The target is enoyl-CoA hydratase.

Target sequence: MLSVELNDLEHFCGTTIGHSPWKTVTQEMIQAFADATGDHQWIHLDVERATRETPWKSPVAHGFLTASLIPLLNQEVIDVQGKGASINYGINKLRFPAAVKSGADIRSKMELLDVSRVDDQRTLATYRTTVEIRGEDKPACVAENLVMYVA

Starting minibinder: GKPERDKITRKFLREADKIFGDYTDKDIQKYYNQVQVLFVNLGKELTEKELKKLKKETLKELKKIAKKIDNKEIAKELKELAKKLEKALKKALQ

Predicted structure:
Amino acid sequence: MLSVELNDLEHFCGTTIGHSPWKTVTQEMIQAFADATGDHQWIHLDVERATRETPWKSPVAHGFLTASLIPLLNQEVIDVQGKGASINYGINKLRFPAAVKSGADIRSKMELLDVSRVDDQRTLATYRTTVEIRGEDKPACVAENLVMYVA
Amino acid sequence: GKPERDKITRKFLREADKIFGDYTDKDIQKYYNQVQVLFVNLGKELTEKELKKLKKETLKELKKIAKKIDNKEIAKELKELAKKLEKALKKALQ
């Protein structure tokens, strides 16, 4: 995990910050996300049918479950010091190139794209997060995450 | 001066990223984060005396890190980067 003062963060623009530990995406997580959002499509939940009838031969996580895990993964990658709070301000781009099979391991790779000072109290950092799947070339998710650091 | 050190710092952070960027072993990533901090500190506002001391300490620490890395290719590239840094800092400091 990289520990860095907010005032030094801009020096890392154009570099890889690091990678998170691997996390298993379980069927229980997929079920909980379906229940919370109401998205109960059979490709996520019907284990027997998804194994038989899909190209993945497995249930797969919702794309937005994968995206929703980004803050959890990224908190293990960087610790920005000298702030009062950090806010998930937005996402510029979001893509889901590959599906995450139930039971697969994922992790994040963080790159710092930009740091801009919004005002005396707020600094906006733009990260590219690539959610990798263990053993696969295509990422589960590619996002440009906007984090606002508030003094 | 400081603008030249900032350019050197950013250049060497990018070089370190090329050396370490796809290597995600926990121990390798720990050493990458240590190298990142060493290079950032060289760009800080310092007196000439403080900077000369930090240059020596940075080069010494880079050599120590290279000896600890269990990947021979990364260790070799980091040693080469340390030599380039020494040359660049000598020119920038006069």
């Amino acid at each position: 995990m990289l520990s860095v003062e907010l005032n030094d963060l801009e020096h890392f623009c154009g570099t890889t910050i690091g990678h998170s530990p691997w996390k298993t995406v379980t069927q229980e997580m997929i079920q909980a996300f379906a229940d919370a959002t109401g998205d109960h499509q059979w490709i996520h939940l019907d284990v027997e049918r998804a194994t038989r009838e899909t190209p993945w031969k497995s249930p797969v996580a919702h794309g937005f479950l994968t995206a929703s895990l980004i803050p959890l993964l990224n908190q293990e990658v960087i610790d920005v010091q000298g702030k009062g709070a950090s806010i998930n301000y937005g996402i510029n781009k979001l893509r889901f190139p590959a599906a995450v099979k139930s039971g697969a391991d994922i992790r994040s790779k963080m790159e710092l794209l930009d740091v801009s000072r919004v005002d005396d109290q707020r600094t906006l950092a733009t990260y590219r997060t690539t959610v990798e799947i263990r053993g696969e070339d295509k990422p589960a998710c590619v996002a440009e995450n906007l984090v606002m650091y508030v003094a | 001066g400081k603008p030249e050190r900032d350019k050197i710092t950013r250049k060497f952070l990018r070089e370190a990223d090329k050396i370490f960027g796809d290597y995600t072993d926990k121990d390798i990533q720990k050493y990458y984060n240590q190298v990142q901090v060493l290079f950032v500190n060289l760009g800080k506002e310092l007196t000439e005396k403080e900077l000369k001391k930090l240059k020596k300490e940075t080069l010494k620490e880079l050599k120590k890190i290279a000896k600890k890395i269990d990947n021979k290719e990364i260790a070799k590239e980091l040693k080469e980067l340390a030599k380039k840094l020494e040359k660049a800092l000598k020119k920038a400091l006069q």

All structures and outcomes here are computed, so each verdict comes from a prediction and none from an experiment.

What happens with R to W at position 14 and G to I at position 21? The binder's R14, in helix 1, only grazes the target's C13 and T15, and its loop residue G21 brushes the target's T16 and H19.

Prediction: A large loss, and the starting design remains the incumbent. The mutant cannot be placed reliably on the target. Two bulky side chains may crowd the interface, or the loop may need glycine's flexibility, but neither mutation can be singled out.

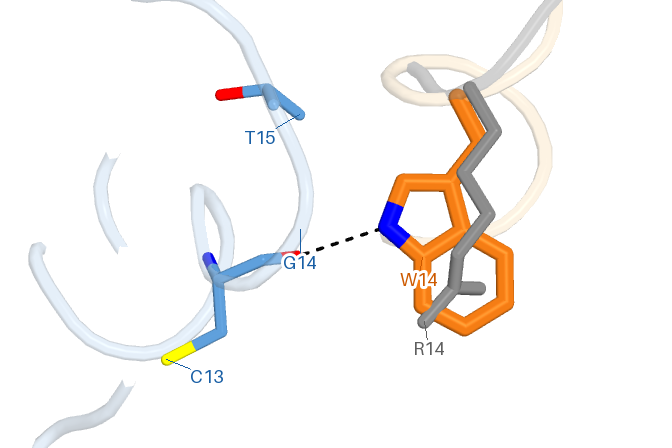
R to W at position 14, with the old side chain in gray, the new one in orange and the target's C13, G14 and T15 in blue. Throughout, dashed lines are the polar contacts of just the one model drawn; the discussion ignores those that don't recur across predictions.

What does D to Y at position 17 do? In helix 1, the binder's D17 rests against the target's T15 and T16 and hydrogen bonds to both the backbone and side chain of T16.

Prediction: The mutant is predicted to bind more weakly and is dropped. Tyrosine still touches T16 but makes neither hydrogen bond, and the binder's L13 slips off the target's H11. A large ring seems a poor substitute for a short polar group here.

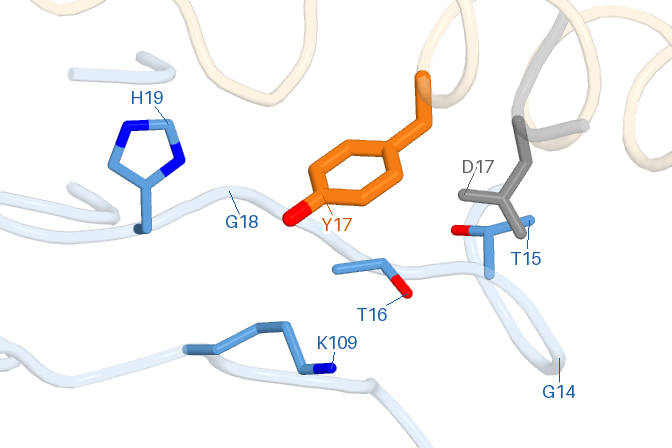
D to Y at position 17, with target residues including T15, T16 and H19.

How about D to K at position 17, which reverses the charge of the side chain bonded to the target's T16?

Prediction: A large loss, so aspartate stays. No dependable bound structure emerges. Lysine is probably too long to reproduce aspartate's close hydrogen bonds, and its positive charge may not suit the site.

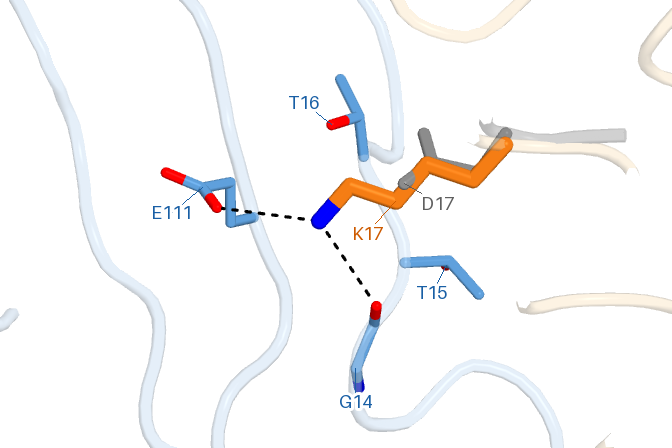
D to K at position 17, near the target's G14, T15, T16 and E111.

What follows from V to H at position 40? The binder's V40, in helix 2, lies against the target's D8 and F12.

Prediction: Binding is expected to be much weaker, and valine is kept. With no trustworthy arrangement of the complex, the reason is a guess: a compact, nonpolar side chain may fit beside the F12 ring where a larger, more polar histidine cannot.

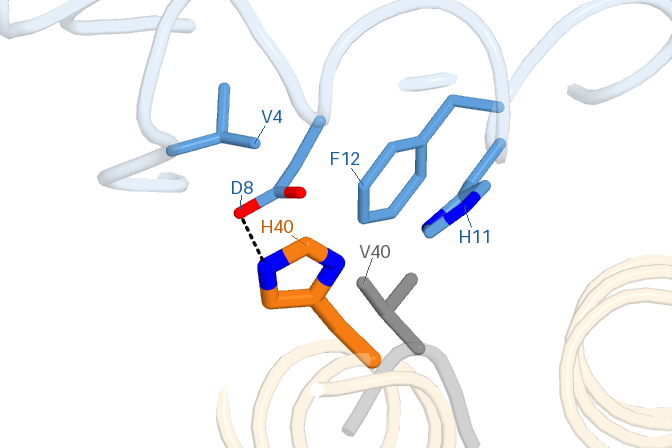
V to H at position 40, with the target's V4, D8, H11 and F12.

What about D to N at position 17? This keeps the shape of the side chain that meets the target's T15 and T16 but removes its charge.

Prediction: The design is predicted to bind much more tightly and becomes the incumbent. Asparagine keeps both hydrogen bonds to T16 and the contact with T15. Elsewhere, the binder's N33 reaches the target's M1, and its Q36 bonds to the backbone of the target's I17. A neutral amide is cheaper to pull out of water than a carboxylate, so it plausibly makes the same bonds at lower cost.

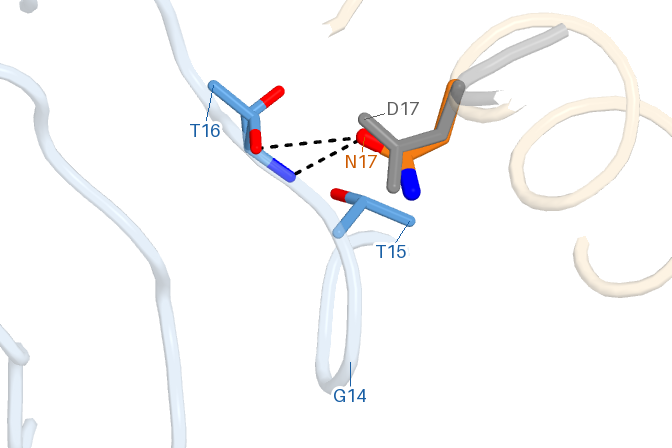
D to N at position 17, beside the target's G14, T15 and T16.

How do R to S at position 14 and N to Y at position 17 fare together? In the incumbent, R14 hydrogen bonds to the backbone of the target's C13, while N17 touches the target's T15 and bonds to T16.

Prediction: A loss, and neither mutation is kept. Serine only skims T15. Tyrosine gives up the T16 bonds, lying along the target's T16, G18 and H19 and bonding to H19. Meanwhile the binder's D6, T9 and L13 all leave the target's H11. Helix 1 may have shifted to accommodate the ring, though this trial cannot separate the two mutations.

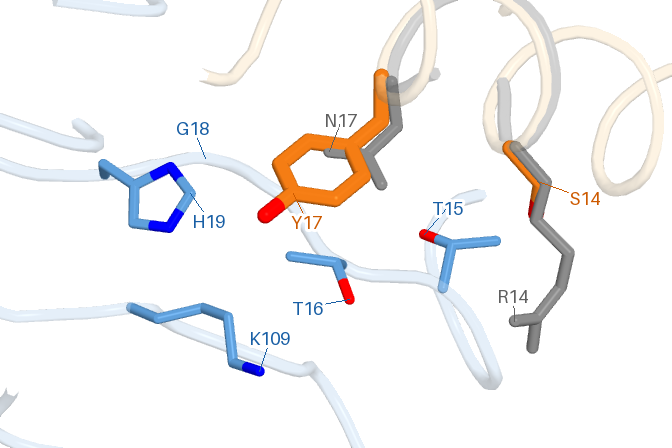
N to Y at position 17 and R to S at position 14, with the old binder laid onto the new pose and target residues including T15, T16 and H19.

What is the effect of L to Q at position 13? The binder's L13, in helix 1, nestles against the target's H11 and F12.

Prediction: Much weaker modelled binding leaves the incumbent in place. Glutamine hydrogen bonds to the H11 backbone but loses leucine's packing against both residues. The new bond apparently cannot pay for the missing nonpolar contact.

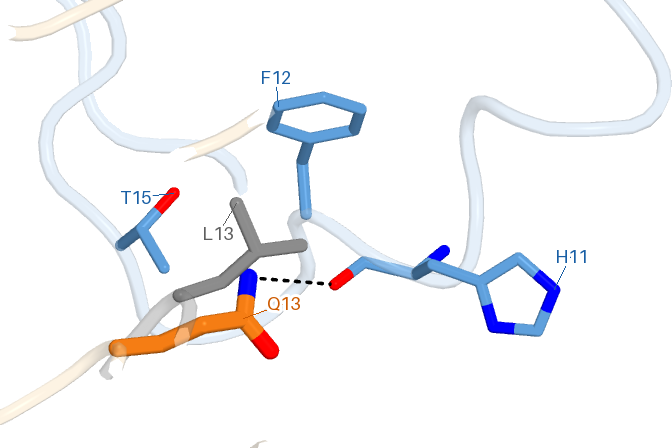
L to Q at position 13, with the target's H11, F12 and T15.

What comes of L to V at position 13 with R to G at position 14? The leucine contacts the target's H11 and F12, and the arginine bonds to the backbone of the target's C13.

Prediction: The pair brings a large predicted loss and is discarded. Valine reaches F12 but not H11, and glycine loses the C13 bond, hardly meeting the target's T15. Both residues also favor helices less than those they replace, so either could contribute.

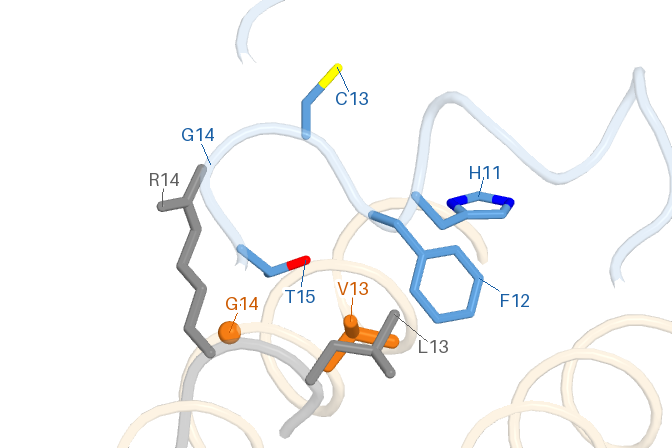
L to V at position 13 and R to G at position 14, alongside target residues H11 through T15.

How does the design respond to Q to N at position 29? The binder's Q29, in helix 2, leans on the target's H19 and hydrogen bonds to its backbone.

Prediction: It is predicted to bind far more weakly, with no clear placement on the target, so glutamine remains. Asparagine carries the same amide on a chain one carbon shorter, which suggests that reach matters here.

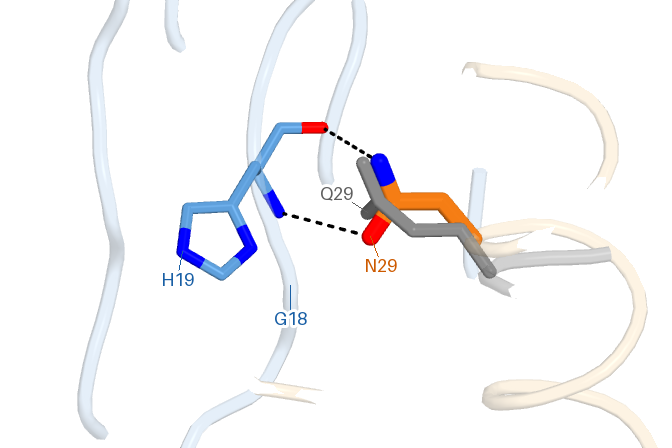
Q to N at position 29, near the target's G18 and H19.

What does L to S at position 13 do, putting a small polar residue where leucine meets the target's H11 and F12?

Prediction: A large loss, and the incumbent stands. Like glutamine, serine bonds to the H11 backbone and gives up the packing. Two polar residues of different sizes now fare alike, pointing to a need for leucine's nonpolar surface.

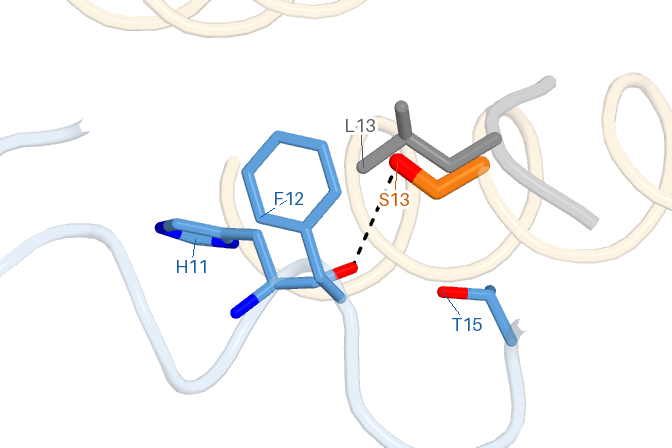
L to S at position 13, beside the target's H11, F12 and T15.

What about L to T at position 13 plus V to L at position 37? The binder's L13 sits on the target's H11 and F12, while its V37, in helix 2, makes only glancing contact with the target's L2 and S3.

Prediction: Computed binding is much weaker, and both mutations are set aside. The complex is too uncertain to read contacts from. Losing L13 is the natural suspect given the earlier trials, but position 37 may share the blame.

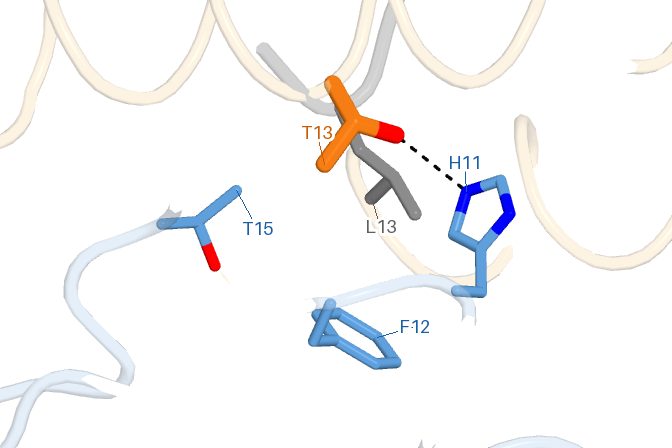
L to T at position 13, with the target's H11, F12 and T15.

What happens with D to N at position 6? The binder's D6, early in helix 1, touches the target's H11.

Prediction: A gain, making this the new incumbent. Asparagine keeps the H11 contact. The binder's N17 settles against the target's T16 and its K44 forms a salt bridge with the target's D8, although other contacts go, including the hydrogen bond from the binder's T24 to the target's R107. Removing a negative charge may help near a target helix that carries the acidic D8 and E10.

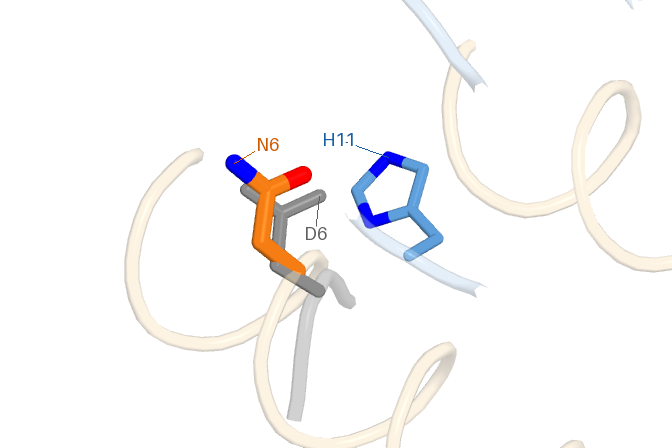
D to N at position 6, next to the target's H11.

How do T to N at position 24 and Q to K at position 36 compare with the incumbent? The binder's loop residue T24 contacts the target's H19 and R107, and its Q36, in helix 2, lies against the target's F12.

Prediction: Essentially no change, so the incumbent is retained. Both new residues keep their predecessors' partners. Lysine's hydrocarbon stem may cover F12 much as glutamine does, though the two mutations could also have offsetting effects.

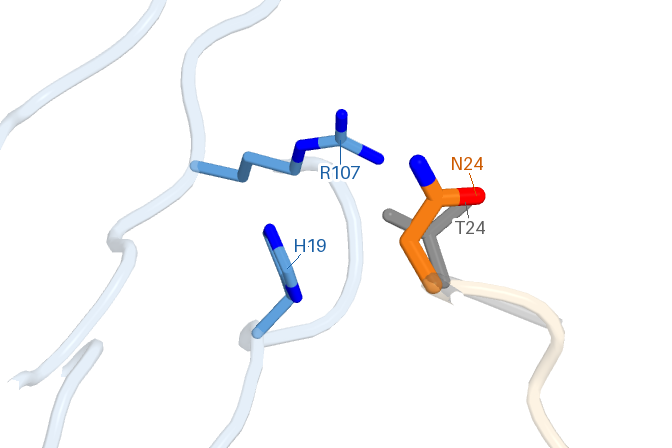
T to N at position 24, with the target's H19 and R107.

What does Q to A at position 36 do, trimming the side chain on the target's F12 to a methyl group?

Prediction: The mutant is predicted to bind much more weakly, and glutamine stays. Alanine still touches F12, so the contacts do not explain the result. A longer side chain may simply bury more surface, which would fit the apparent tolerance of lysine.

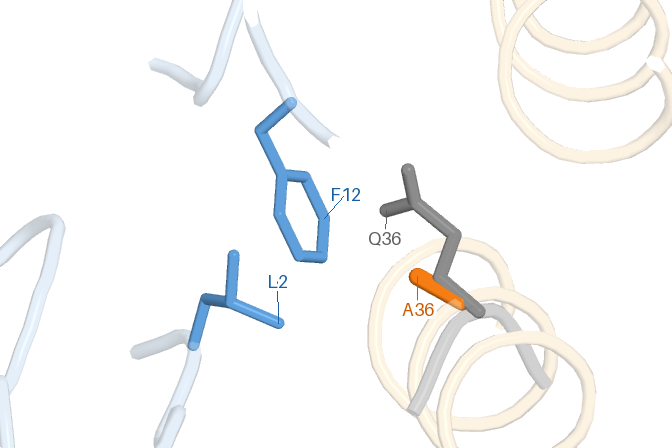
Q to A at position 36, near the target's L2 and F12.

What results from N to S at position 17 with K to Q at position 26? The binder's N17 now touches the target's T15 and T16 and bonds to the T16 backbone, while its K26, in helix 2, has no consistent partner.

Prediction: The pair is predicted to bind more tightly, and both mutations join the incumbent. Serine preserves the T15 contact and the backbone bond. Glutamine adds a hydrogen bond to the backbone of the target's H19 and rests on its P21, and the binder's T24 regains its bond to the target's R107. The new foothold at position 26 is a plausible cause, but neither mutation is tested alone.

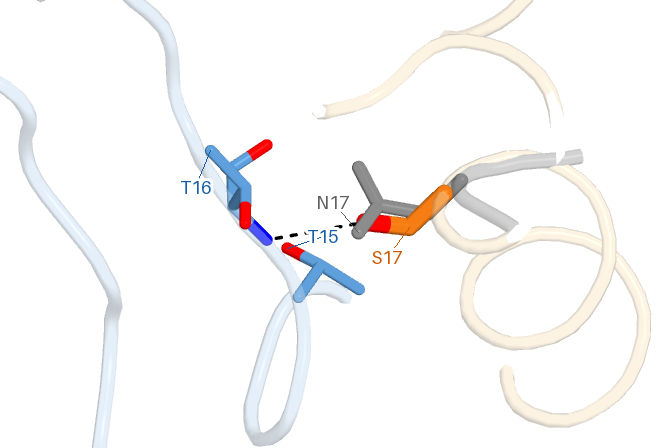
N to S at position 17, beside the target's T15 and T16.

How does L to F at position 13 fare? It puts a larger, aromatic side chain where leucine contacts the target's H11 and F12.

Prediction: A large loss, so leucine is kept. Phenylalanine meets the target's F12 and T15 but leaves H11. The binder's R14 and Q26 also lose their hydrogen bonds to the target's backbone. Being nonpolar seems insufficient here, as the ring may nudge the binder out of register.

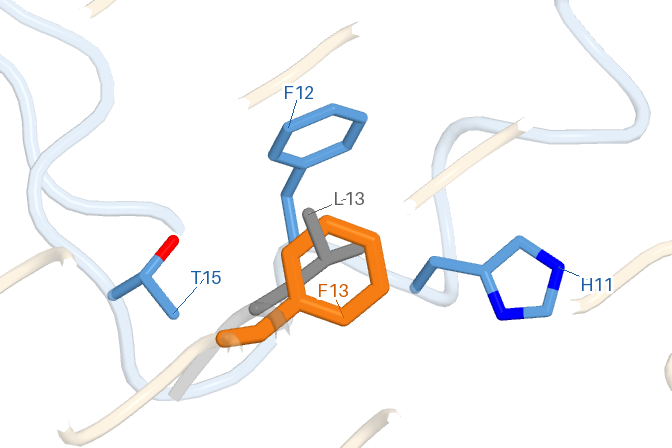
L to F at position 13, with the target's H11, F12 and T15.

What is the effect of K to S at position 44? The binder's K44, in helix 2, forms a salt bridge with the target's D8.

Prediction: Binding is expected to weaken, and the incumbent holds. Serine makes no lasting contact with the target. The binder's Q26 and Q29 lose contacts around the target's H19 and P21, while other residues gain some at the target's M1, L2 and T16. The salt bridge probably helps seat helix 2, a job a short, neutral side chain cannot do.

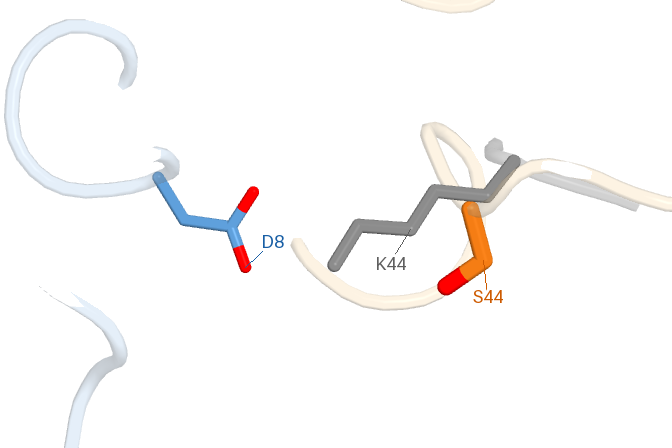
K to S at position 44, with the target's D8.

The best design carries D to N at position 6, D to S at position 17 (by way of N) and K to Q at position 26. It is predicted to bind much more tightly than the starting design, and its interface is modelled with confidence.

Final sequence: GKPERNKITRKFLREASKIFGDYTDQDIQKYYNQVQVLFVNLGKELTEKELKKLKKETLKELKKIAKKIDNKEIAKELKELAKKLEKALKKALQ

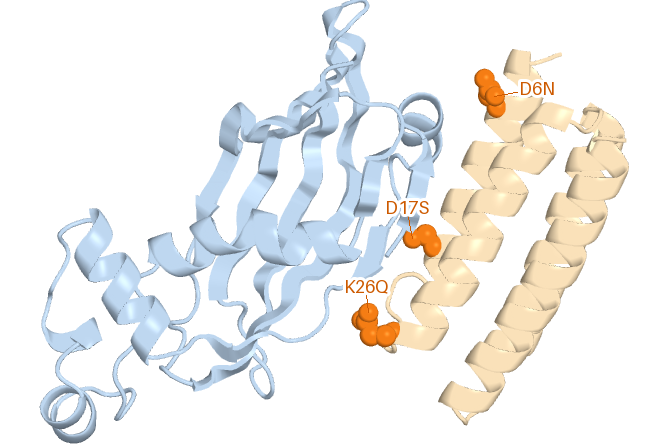
The whole final complex, with the target in pale blue, the binder in pale orange and the side chains that differ from the start as orange spheres.

So what does this target want from a binder? On helix 1, the predictions favor leucine at position 13, fitted against the target's H11 and F12. Every design that replaces it, whether with a polar, smaller or aromatic residue, shows a large predicted loss. At position 17 they favor a small, neutral hydrogen bonder, asparagine or serine, facing the backbone of the target's T16, and they disfavor charge or bulk. At position 6, beside the target's H11, neutral asparagine is preferred to aspartate.

On helix 2, the predictions favor glutamine's reach at position 29, and possibly at 26, for bonding to the backbone of the target's H19. They also favor a long side chain at 36 and a compact nonpolar one at 40, both against the target's F12, and lysine at 44 opposite the target's D8. The changes to avoid on this helix are shortening the side chains at 29, 36 or 44 and putting a bulkier, more polar histidine at 40.